# Designing a minibinder against Ribosome-binding factor A

The target is Ribosome-binding factor A from Bacteria candidate phyla.

Target sequence: MRIEKVNELISQELGRIIQEEIEFEPGVMATIMRTDTSETLENATVYISIFPEAKRGSAIGLLNEKIGDLQKLLNRRLFLRFVPKILFKIDDSVVFLSELDKTFDEIREK

Starting binder sequence: DEEKEEKERRIYKKFSEKQLERAIKEREKHYQKIKRRLLKMKFESPEKKEEALEQARREHEKKARPLEEELEKKRRQ

Predicted starting complex, target first:
């Protein structure tokens, strides 16, 4: 299975799991911007945008507190031989720019 | 050590006009998604809903402004 498909599956299913299982404060939302799975398929970084900015700390803290439960649910929903271990990072300004410029993405990786 | 903000500014300078235009469009799409979700949410009052919508607008402008400024610079010669 290609890494691009793994990234898509993780973003889709984890987005649903977060919406179903995580209760943020009223008016707070988290959006998965993209997922980057390692070449070895062992790890996946899930880039999250949090609205509003003032709630970034509390929202990411809650996600990290629940990450073990989220991982278990992800493992059950993905029918993959190897489900990557997820990690959350906040990245709501740089992510958009990186994804729009493939040449620049190649430079950043170096 | 350079700050990540300075690294982002140098990144924007390397973008073509078309790449900057696309980045601005993607920022707009993200803002519209947030706005649509806020419009569907329940709030304690119309005032709280308006506060959230205004905050989303401010946050979007803060992120979009450097892209727009760099695009304007490239268009000026």
């Amino acid at each position: 299975m290609r890494i691009e498909k793994v990234n898509e599956l993780i973003s889709q299913e984890l987005g649903r799991i977060i919406q179903e299982e995580i209760e943020f404060e009223p008016g707070v939302m988290a959006t998965i911007m993209r997922t980057d799975t390692s070449e070895t398929l062992e790890n996946a970084t899930v880039y999250i945008s949090i609205f509003p900015e003032a709630k970034r700390g509390s929202a990411i803290g809650l996600l990290n507190e629940k990450i073990g439960d989220l991982q278990k649910l992800l493992n059950r929903r993905l029918f993959l031989r190897f489900v990557p271990k997820i990690l959350f990072k906040i990245d709501d300004s740089v992510v958009f720019l990186s994804e729009l410029d493939k040449t620049f993405d190649e430079i950043r990786e170096k | 050590d350079e700050e990540k903000e300075e690294k982002e500014r140098r990144i924007y300078k390397k973008f073509s006009e078309k790449q900057l235009e696309r980045a601005i469009k993607e920022r707009e799409k993200h803002y519209q998604k947030i706005k649509r979700r806020l419009l569907k949410m329940k709030f304690e009052s119309p005032e709280k809903k308006e506060e959230a919508l205004e905050q989303a607008r401010r946050e979007h402008e803060k992120k979009a402004r450097p892209l727009e400024e760099e695009l304007e610079k490239k268009r000026r010669q």

Every structure and every effect on binding described here comes from computation, not experiment.

## Mutant 1

What does p.Ala52Ser, in the binder's third helix, do to the starting design?

Predicted affinity rises, and this mutant becomes the parent sequence, the base for further edits. Alanine and serine both just graze the target's Phe51. Serine adds a hydroxyl with little extra bulk, but it gains no contact that would explain the improvement.

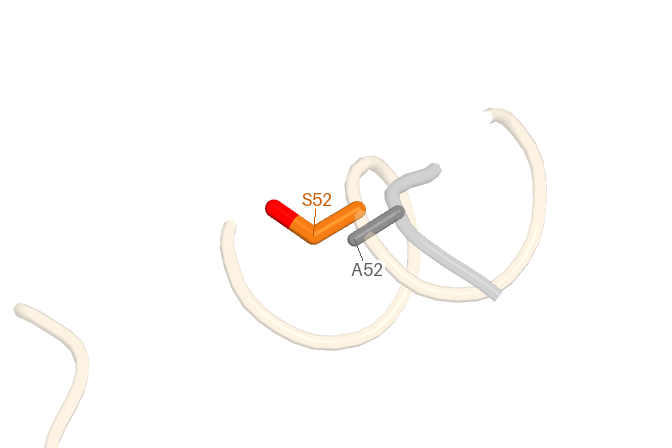
The p.Ala52Ser site, with the old side chain gray and the new one orange; target residues, blue in close-ups, are too distant to appear. These views use one predicted model apiece and draw its polar contacts as dashes; the discussion ignores those that don't recur across predictions.

## Mutant 2

How does the binder respond to a larger aromatic ring in a loop, through p.Phe43Trp?

Predicted affinity is about the same, so the edit is not kept. Either ring rests against the target's Gly27. The binder's Tyr12, Ala23 and Leu67 gain contacts with target Val94, to no evident benefit.

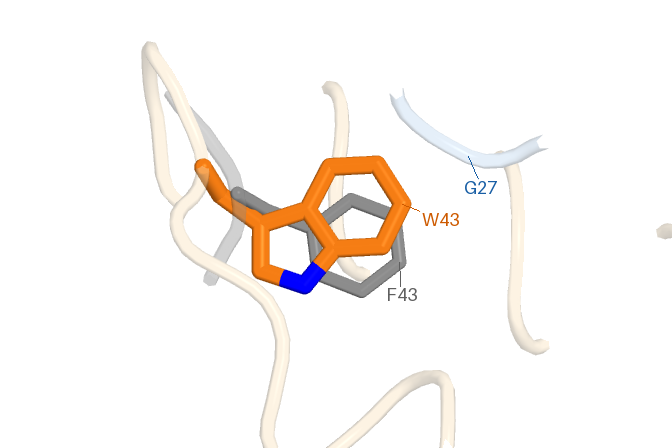
The p.Phe43Trp edit beside target Gly27.

## Mutant 3

What follows from p.Ala23Arg/p.Ile34Leu/p.Gln55Pro, in the second and third helices?

This mutant is expected to be a far weaker binder, and it cannot be placed reliably on the target. In the parent sequence, Ala23 brushes target Val94, Ile34 lies against target Met29 and Phe51, and Gln55 also meets that ring. Proline may disrupt the third helix and arginine may crowd the site near Val94, but no edit is tested alone.

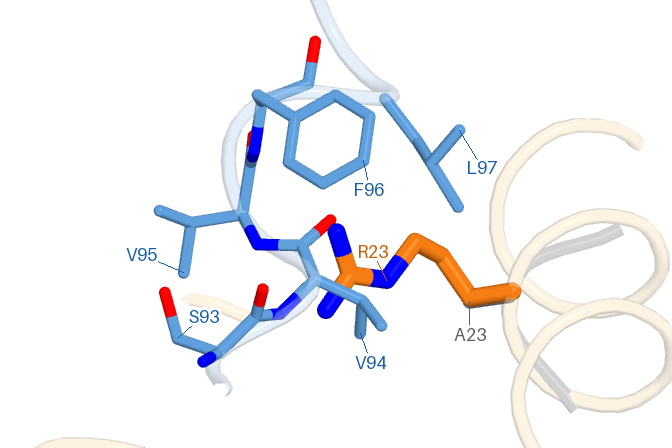
The p.Ala23Arg edit overlaid on the parent sequence's pose, with target Ser93 through Leu97.

## Mutant 4

How does p.Phe15Val/p.Leu38Phe/p.Glu59Asn, spread over a loop and two helices, fare?

Predicted affinity falls sharply, leaving the binding arrangement uncertain. Beforehand, the binder's Phe15 skims target Val95, and its Leu38 sits against target Met29 and Phe51. Its Glu59 lies along target Phe51, Pro52 and Glu53, hydrogen bonding to the Glu53 backbone. Two edits thus alter the surroundings of Phe51, a plausible source of the loss.

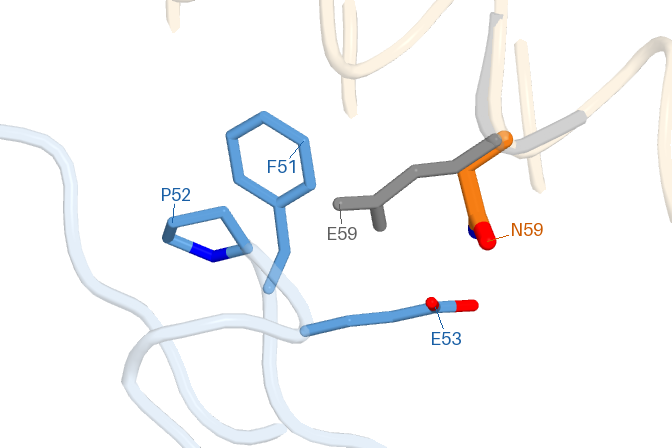
The p.Glu59Asn edit superimposed on the parent sequence's pose, near target Phe51, Pro52 and Glu53.

## Mutant 5

What happens with one edit in each helix, p.Ile11Ala/p.Arg22Gly/p.Gln55Arg?

The combination is predicted to weaken binding greatly. Binder positions 11 and 22 have no lasting target contact before or after, and Arg55 meets target Phe51 as glutamine does. The binder shifts, and its Tyr12 gains contact with target Val94. These contacts hardly explain the loss, though glycine may destabilize the second helix.

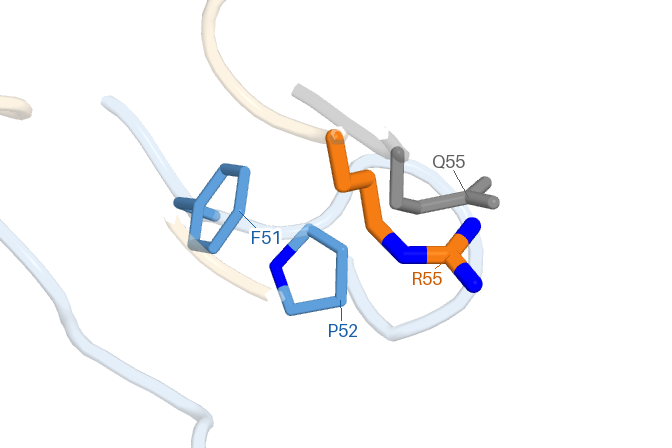
The p.Gln55Arg edit with target Phe51 and Pro52.

## Mutant 6

Where does p.Ile11Thr/p.Phe43Gln/p.Glu59Ile leave the design?

Predicted affinity falls a long way, and no dependable complex emerges. The binder's Ile11 has no regular partner to lose, but its Phe43 covers target Gly27, and an isoleucine side chain cannot reproduce the hydrogen bond from binder Glu59 to target Glu53. Either change could contribute.

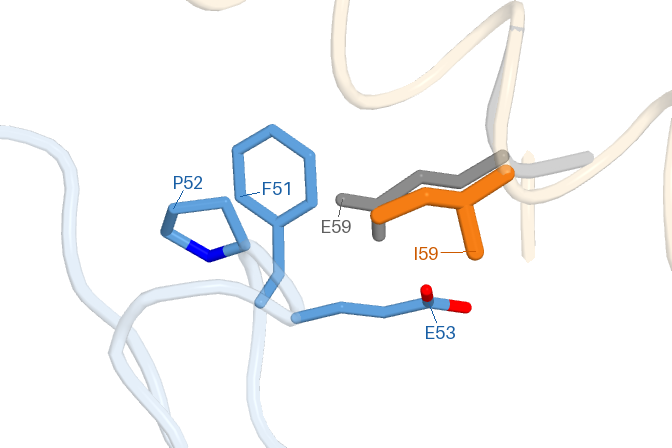
The p.Glu59Ile edit placed on the parent sequence's pose, beside target Phe51, Pro52 and Glu53.

## Mutant 7

What is the effect of two aromatic swaps and a new acid, p.Tyr12Phe/p.Phe15Trp/p.Ala56Glu?

A much weaker binder is expected, with no trustworthy placement. In the parent sequence, Tyr12 and Phe15 engage the target little, whereas Ala56 in the third helix sits against target Phe51. A longer, charged side chain probably fits poorly beside that ring, although the aromatic edits may share the blame.

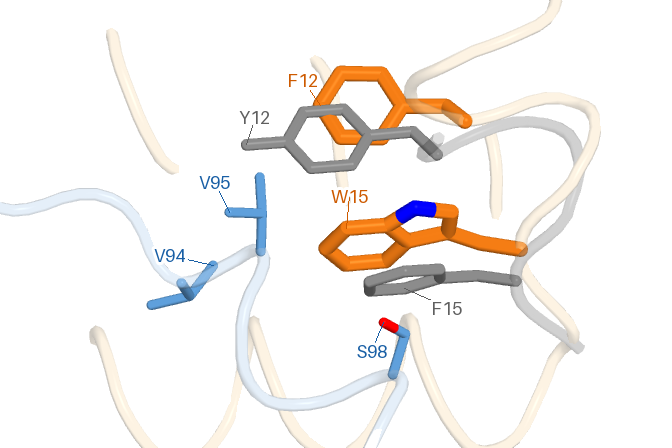
The p.Tyr12Phe/p.Phe15Trp edits overlaid on the parent sequence's pose, with target Val94, Val95 and Ser98.

## Mutant 8

What comes of p.Arg22Trp, in the second helix?

Predicted affinity holds roughly steady, and the parent sequence is retained. Arginine has no persistent target partner, while tryptophan reaches the target's Val95 and Phe104. Its broad ring suits these nonpolar groups, yet the added contacts bring no clear advantage.

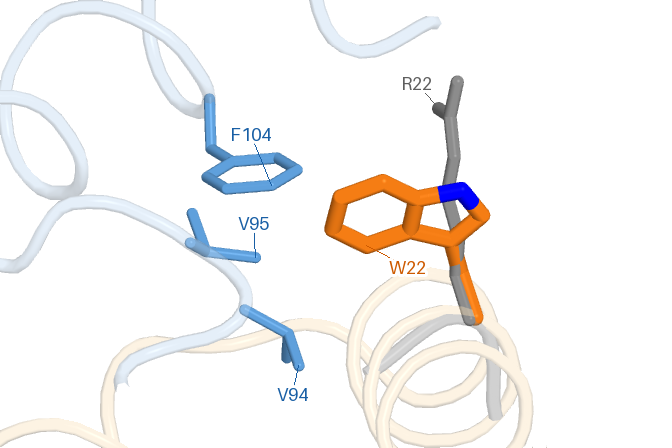
The p.Arg22Trp edit near target Val94, Val95 and Phe104, with the old binder laid onto the new pose.

## Mutant 9

How does p.Glu8Phe/p.Ala23Gly/p.Glu59Tyr, which alters all three helices, compare with the parent sequence?

It is predicted to weaken binding severely, and its new contacts are uncertain. The binder's Glu8 has no stable contact to give up, and its Ala23 only grazes target Val94. Glycine may loosen the second helix, while tyrosine may be too bulky to replace binder Glu59 along target Phe51, Pro52 and Glu53.

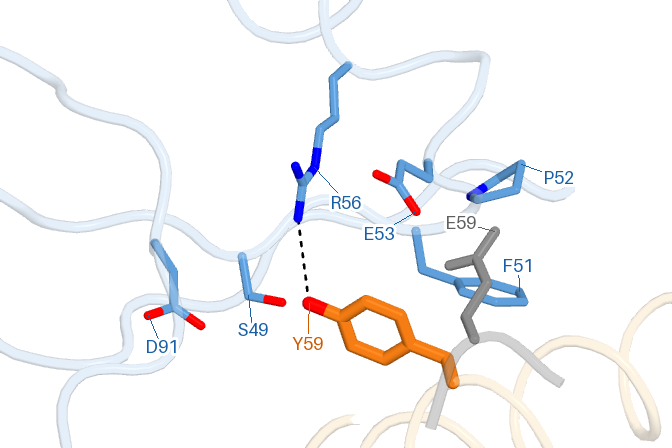
The p.Glu59Tyr edit among target residues including Phe51, Pro52, Glu53 and Arg56.

## Mutant 10

What does p.Glu59His do on its own in the third helix?

Predicted affinity falls steeply, and the binder has no well-defined position. The edit removes a negative charge close to target Glu53, which might seem helpful. However, the binder's glutamate also hydrogen bonds to that residue's backbone, and a histidine ring probably cannot match its reach and geometry.

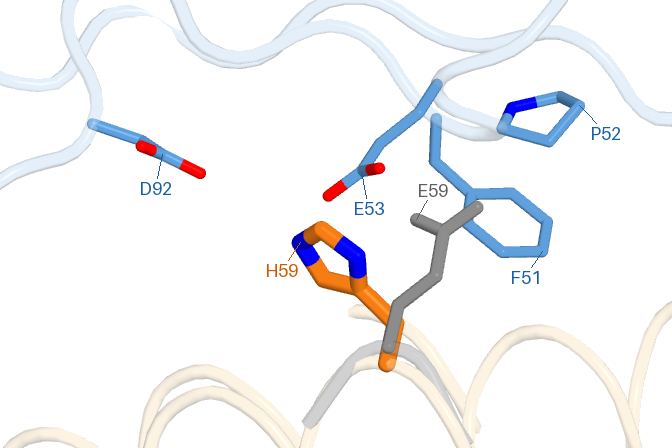
The p.Glu59His edit set on the parent sequence's pose, with target Phe51, Pro52, Glu53 and Asp92.

## Mutant 11

How does p.Leu38Phe, in the second helix, perform alone?

The mutant is expected to be a far weaker binder. Phenylalanine still meets target Met29 and Phe51, but the binder moves. Its Arg27 loses a hydrogen bond to the backbone of target Asp92, its Ile34 leaves target Phe51, and its Met41 leaves target Gly27.

New contacts from binder Ile11 to target Val94 and from binder Phe15 to target Leu97 do not compensate. The larger, rigid ring seems to push its neighbors out of place, suggesting that shape matters here as well as hydrophobicity.

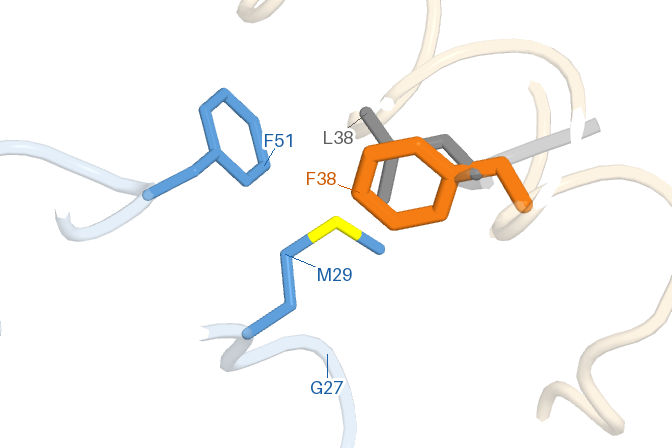
The p.Leu38Phe edit with target Gly27, Met29 and Phe51.

## Mutant 12

What happens when p.Glu59Gln exchanges an acid for its amide?

Predicted affinity falls. Glutamine stays against target Phe51 and Glu53 and removes the pairing of like charges, but it loses both the contact with target Pro52 and the backbone hydrogen bond to Glu53. Those interactions appear to outweigh the repulsion. Keeping glutamate's shape may be why it costs less than histidine.

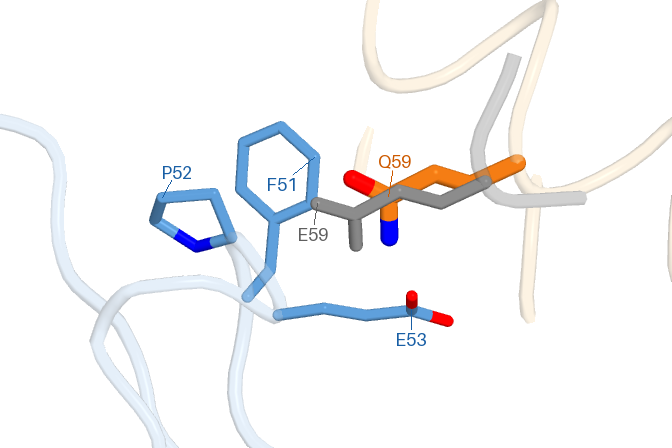
The p.Glu59Gln edit beside target Phe51, Pro52 and Glu53.

## Mutant 13

What results from p.Arg27Thr/p.Ser52Gly/p.Lys63Ile, in the second and third helices?

These edits are predicted to weaken binding drastically, with no reliable bound structure. In the parent sequence, Arg27 touches target Val94 and hydrogen bonds to the backbone of target Asp92, while Lys63 forms a salt bridge with the same aspartate. Removing both basic residues may release this anchor, and glycine at binder position 52 could also soften the helix.

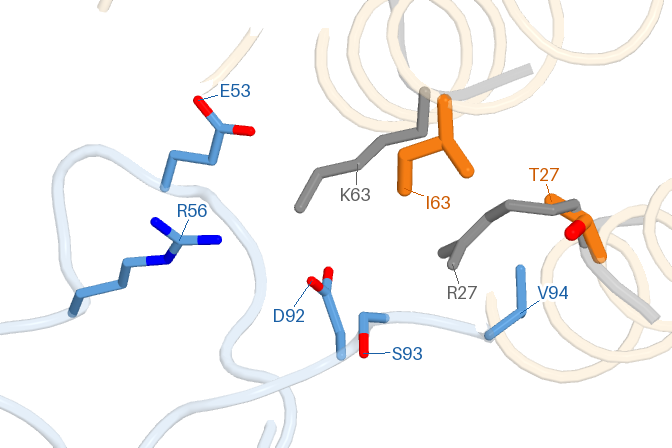
The p.Arg27Thr/p.Lys63Ile edits overlaid on the parent sequence's pose, near target Glu53, Arg56, Asp92 and Val94.

## Mutant 14

What does reversing a charge with p.Glu59Lys do?

Predicted affinity falls heavily, and the binder's placement is unresolved. Lysine could in principle pair with target Glu53, but it cannot accept a backbone hydrogen bond as glutamate can. Opposite charge alone seems a poor guide to this site.

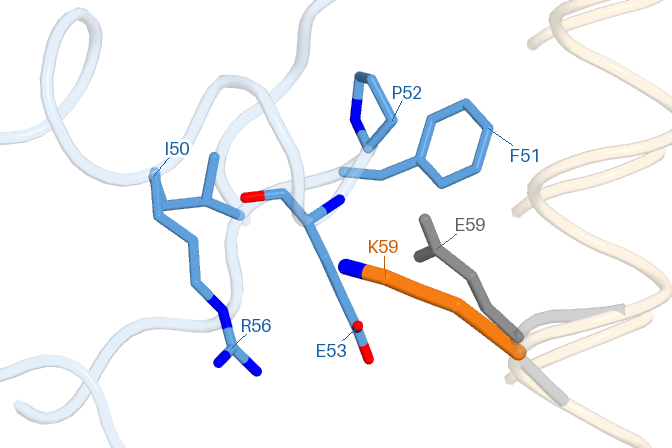
The p.Glu59Lys edit superimposed on the parent sequence's pose, with target Ile50 through Glu53 and Arg56.

## Mutant 15

How does p.Gln19His/p.Arg27Tyr/p.Glu59Arg, across the second and third helices, turn out?

A weaker binder is expected. Binder position 19 has no consistent contact either way. Tyr27 trades arginine's bond to target Asp92 for one to the backbone of target Val94, lying along Ser93 to Val95. Binder Arg59 keeps contact with target Phe51, forms salt bridges with Glu53 and Asp92, and hydrogen bonds to Ser49 and the Ile50 backbone, but it approaches the target's positive Arg56.

The binder shifts and makes other new contacts, yet its His30 lets go of target Thr31 and Ser49, and its Leu38 leaves Phe51. These losses may outweigh the gains.

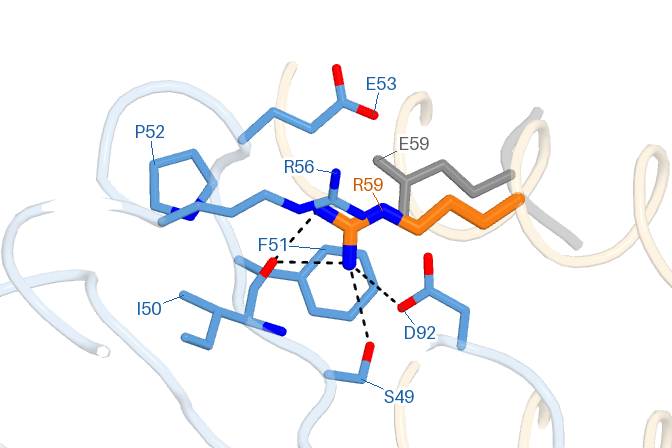
The p.Glu59Arg edit near target Ser49, Phe51, Glu53, Arg56 and Asp92, with the old binder laid onto the new pose.

## Mutant 16

What is the effect of p.Asp1Ser/p.Lys4Glu/p.Phe15Met, in and around the first helix?

The combination is predicted to strengthen binding, and it joins p.Ala52Ser in the parent sequence. Binder position 1 remains without a steady partner. Glu4, unlike the lysine it replaces, lightly touches target Arg56, and Met15 settles against target Val95, which phenylalanine only skims. A flexible nonpolar chain and a better charge match may both help, but their contributions cannot be separated.

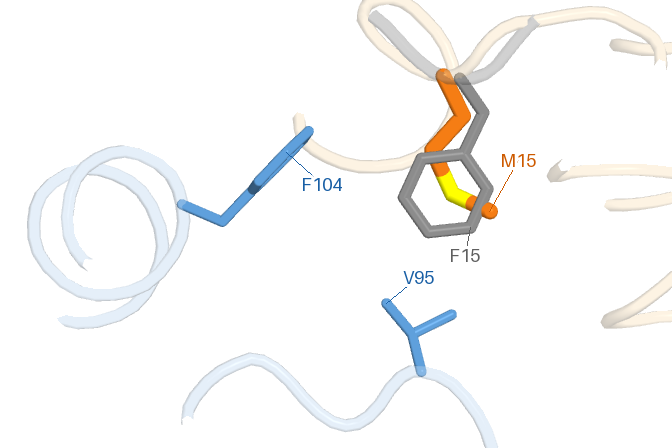
The p.Phe15Met edit near target Val95 and Phe104, with the old binder aligned to the new pose.

## Mutant 17

What does shortening a second-helix side chain with p.Glu26Ala do?

Predicted affinity falls relative to the updated parent sequence. The binder's Glu26 rests on target Val94, whereas alanine meets target Phe96. Next door, binder Arg27 loses the salt bridge it now makes with target Asp92, so the glutamate may help position that arginine.

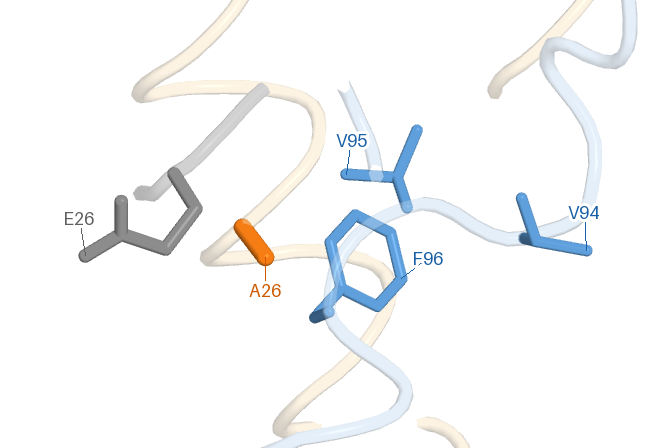
The p.Glu26Ala edit with target Val94, Val95 and Phe96.

## Mutant 18

How does the neighboring edit, p.Arg27Ile, affect the design?

It is predicted to weaken binding. Arginine holds target Asp92 through a salt bridge and a backbone hydrogen bond, while isoleucine makes neither and merely brushes target Val94. The binder shifts, and its Lys63 no longer sits near the like-charged target Arg56, but that relief appears too small to offset the lost bonds.

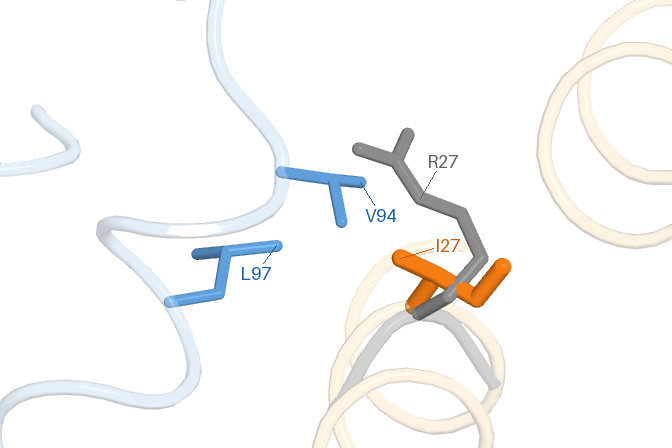
The p.Arg27Ile edit near target Val94 and Leu97, with the old binder overlaid on the new pose.

## Mutant 19

What follows from three nonpolar replacements in the first and third helices, p.Lys14Val/p.Ser52Met/p.Glu59Met?

The mutant is expected to be a much weaker binder, and its fit to the target is uncertain. In the parent sequence, Lys14 leans on target Ile107, Ser52 grazes target Phe51, and Glu59 bonds to the backbone of target Glu53. Losing that bond would fit the other results at position 59, though added bulk at 52 or the shorter chain at 14 may also matter.

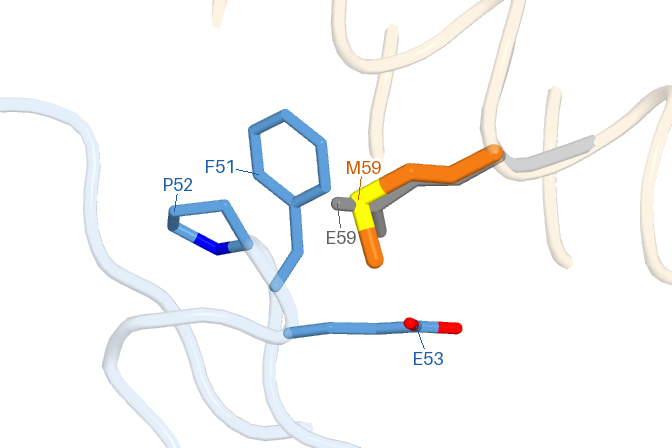
The p.Glu59Met edit placed on the parent sequence's pose, beside target Phe51, Pro52 and Glu53.

## The resulting design

The best design is mutant 16, which carries p.Asp1Ser/p.Lys4Glu/p.Phe15Met/p.Ala52Ser. Its predicted affinity exceeds that of the starting design, and its interface is modelled with confidence.

Final binder sequence: SEEEEEKERRIYKKMSEKQLERAIKEREKHYQKIKRRLLKMKFESPEKKEESLEQARREHEKKARPLEEELEKKRRQ

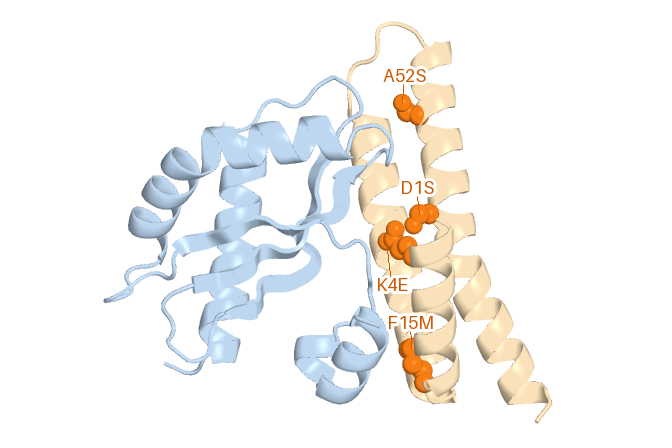
The final complex, with the target pale blue, the binder pale orange and the side chains that differ from the start as orange spheres.

## What this target wants from a binder

The predictions favor a close fit around the target's Met29 and Phe51. The binder's aliphatic Ile34 and Leu38 contact both, its Arg37 and Met41 flank Met29, and its Gln55 and small Ala56 meet Phe51.

They also favor specific polar anchors. Binder Glu59 bonds to the backbone of target Glu53, and every mutant replacing it fares worse, including those with glutamine, histidine or lysine alone. Binder Arg27 holds target Asp92, apparently supported by its neighbor Glu26. The binder's His30 bonds to target Ser49 and its Lys62 pairs with target Glu53, though neither is tested by an edit.

The predicted gains come from the margins of the interface: serine at binder position 52, and Met15 together with Ser1 and Glu4. The predictions argue against phenylalanine at 38, alanine at 26 and isoleucine at 27. Less certainly, because these edits come only in combinations, they disfavor glycine or proline within helices and an acid at 56. Above all, they favor preserving the fit around target Phe51 and Asp92 over simply adding contacts.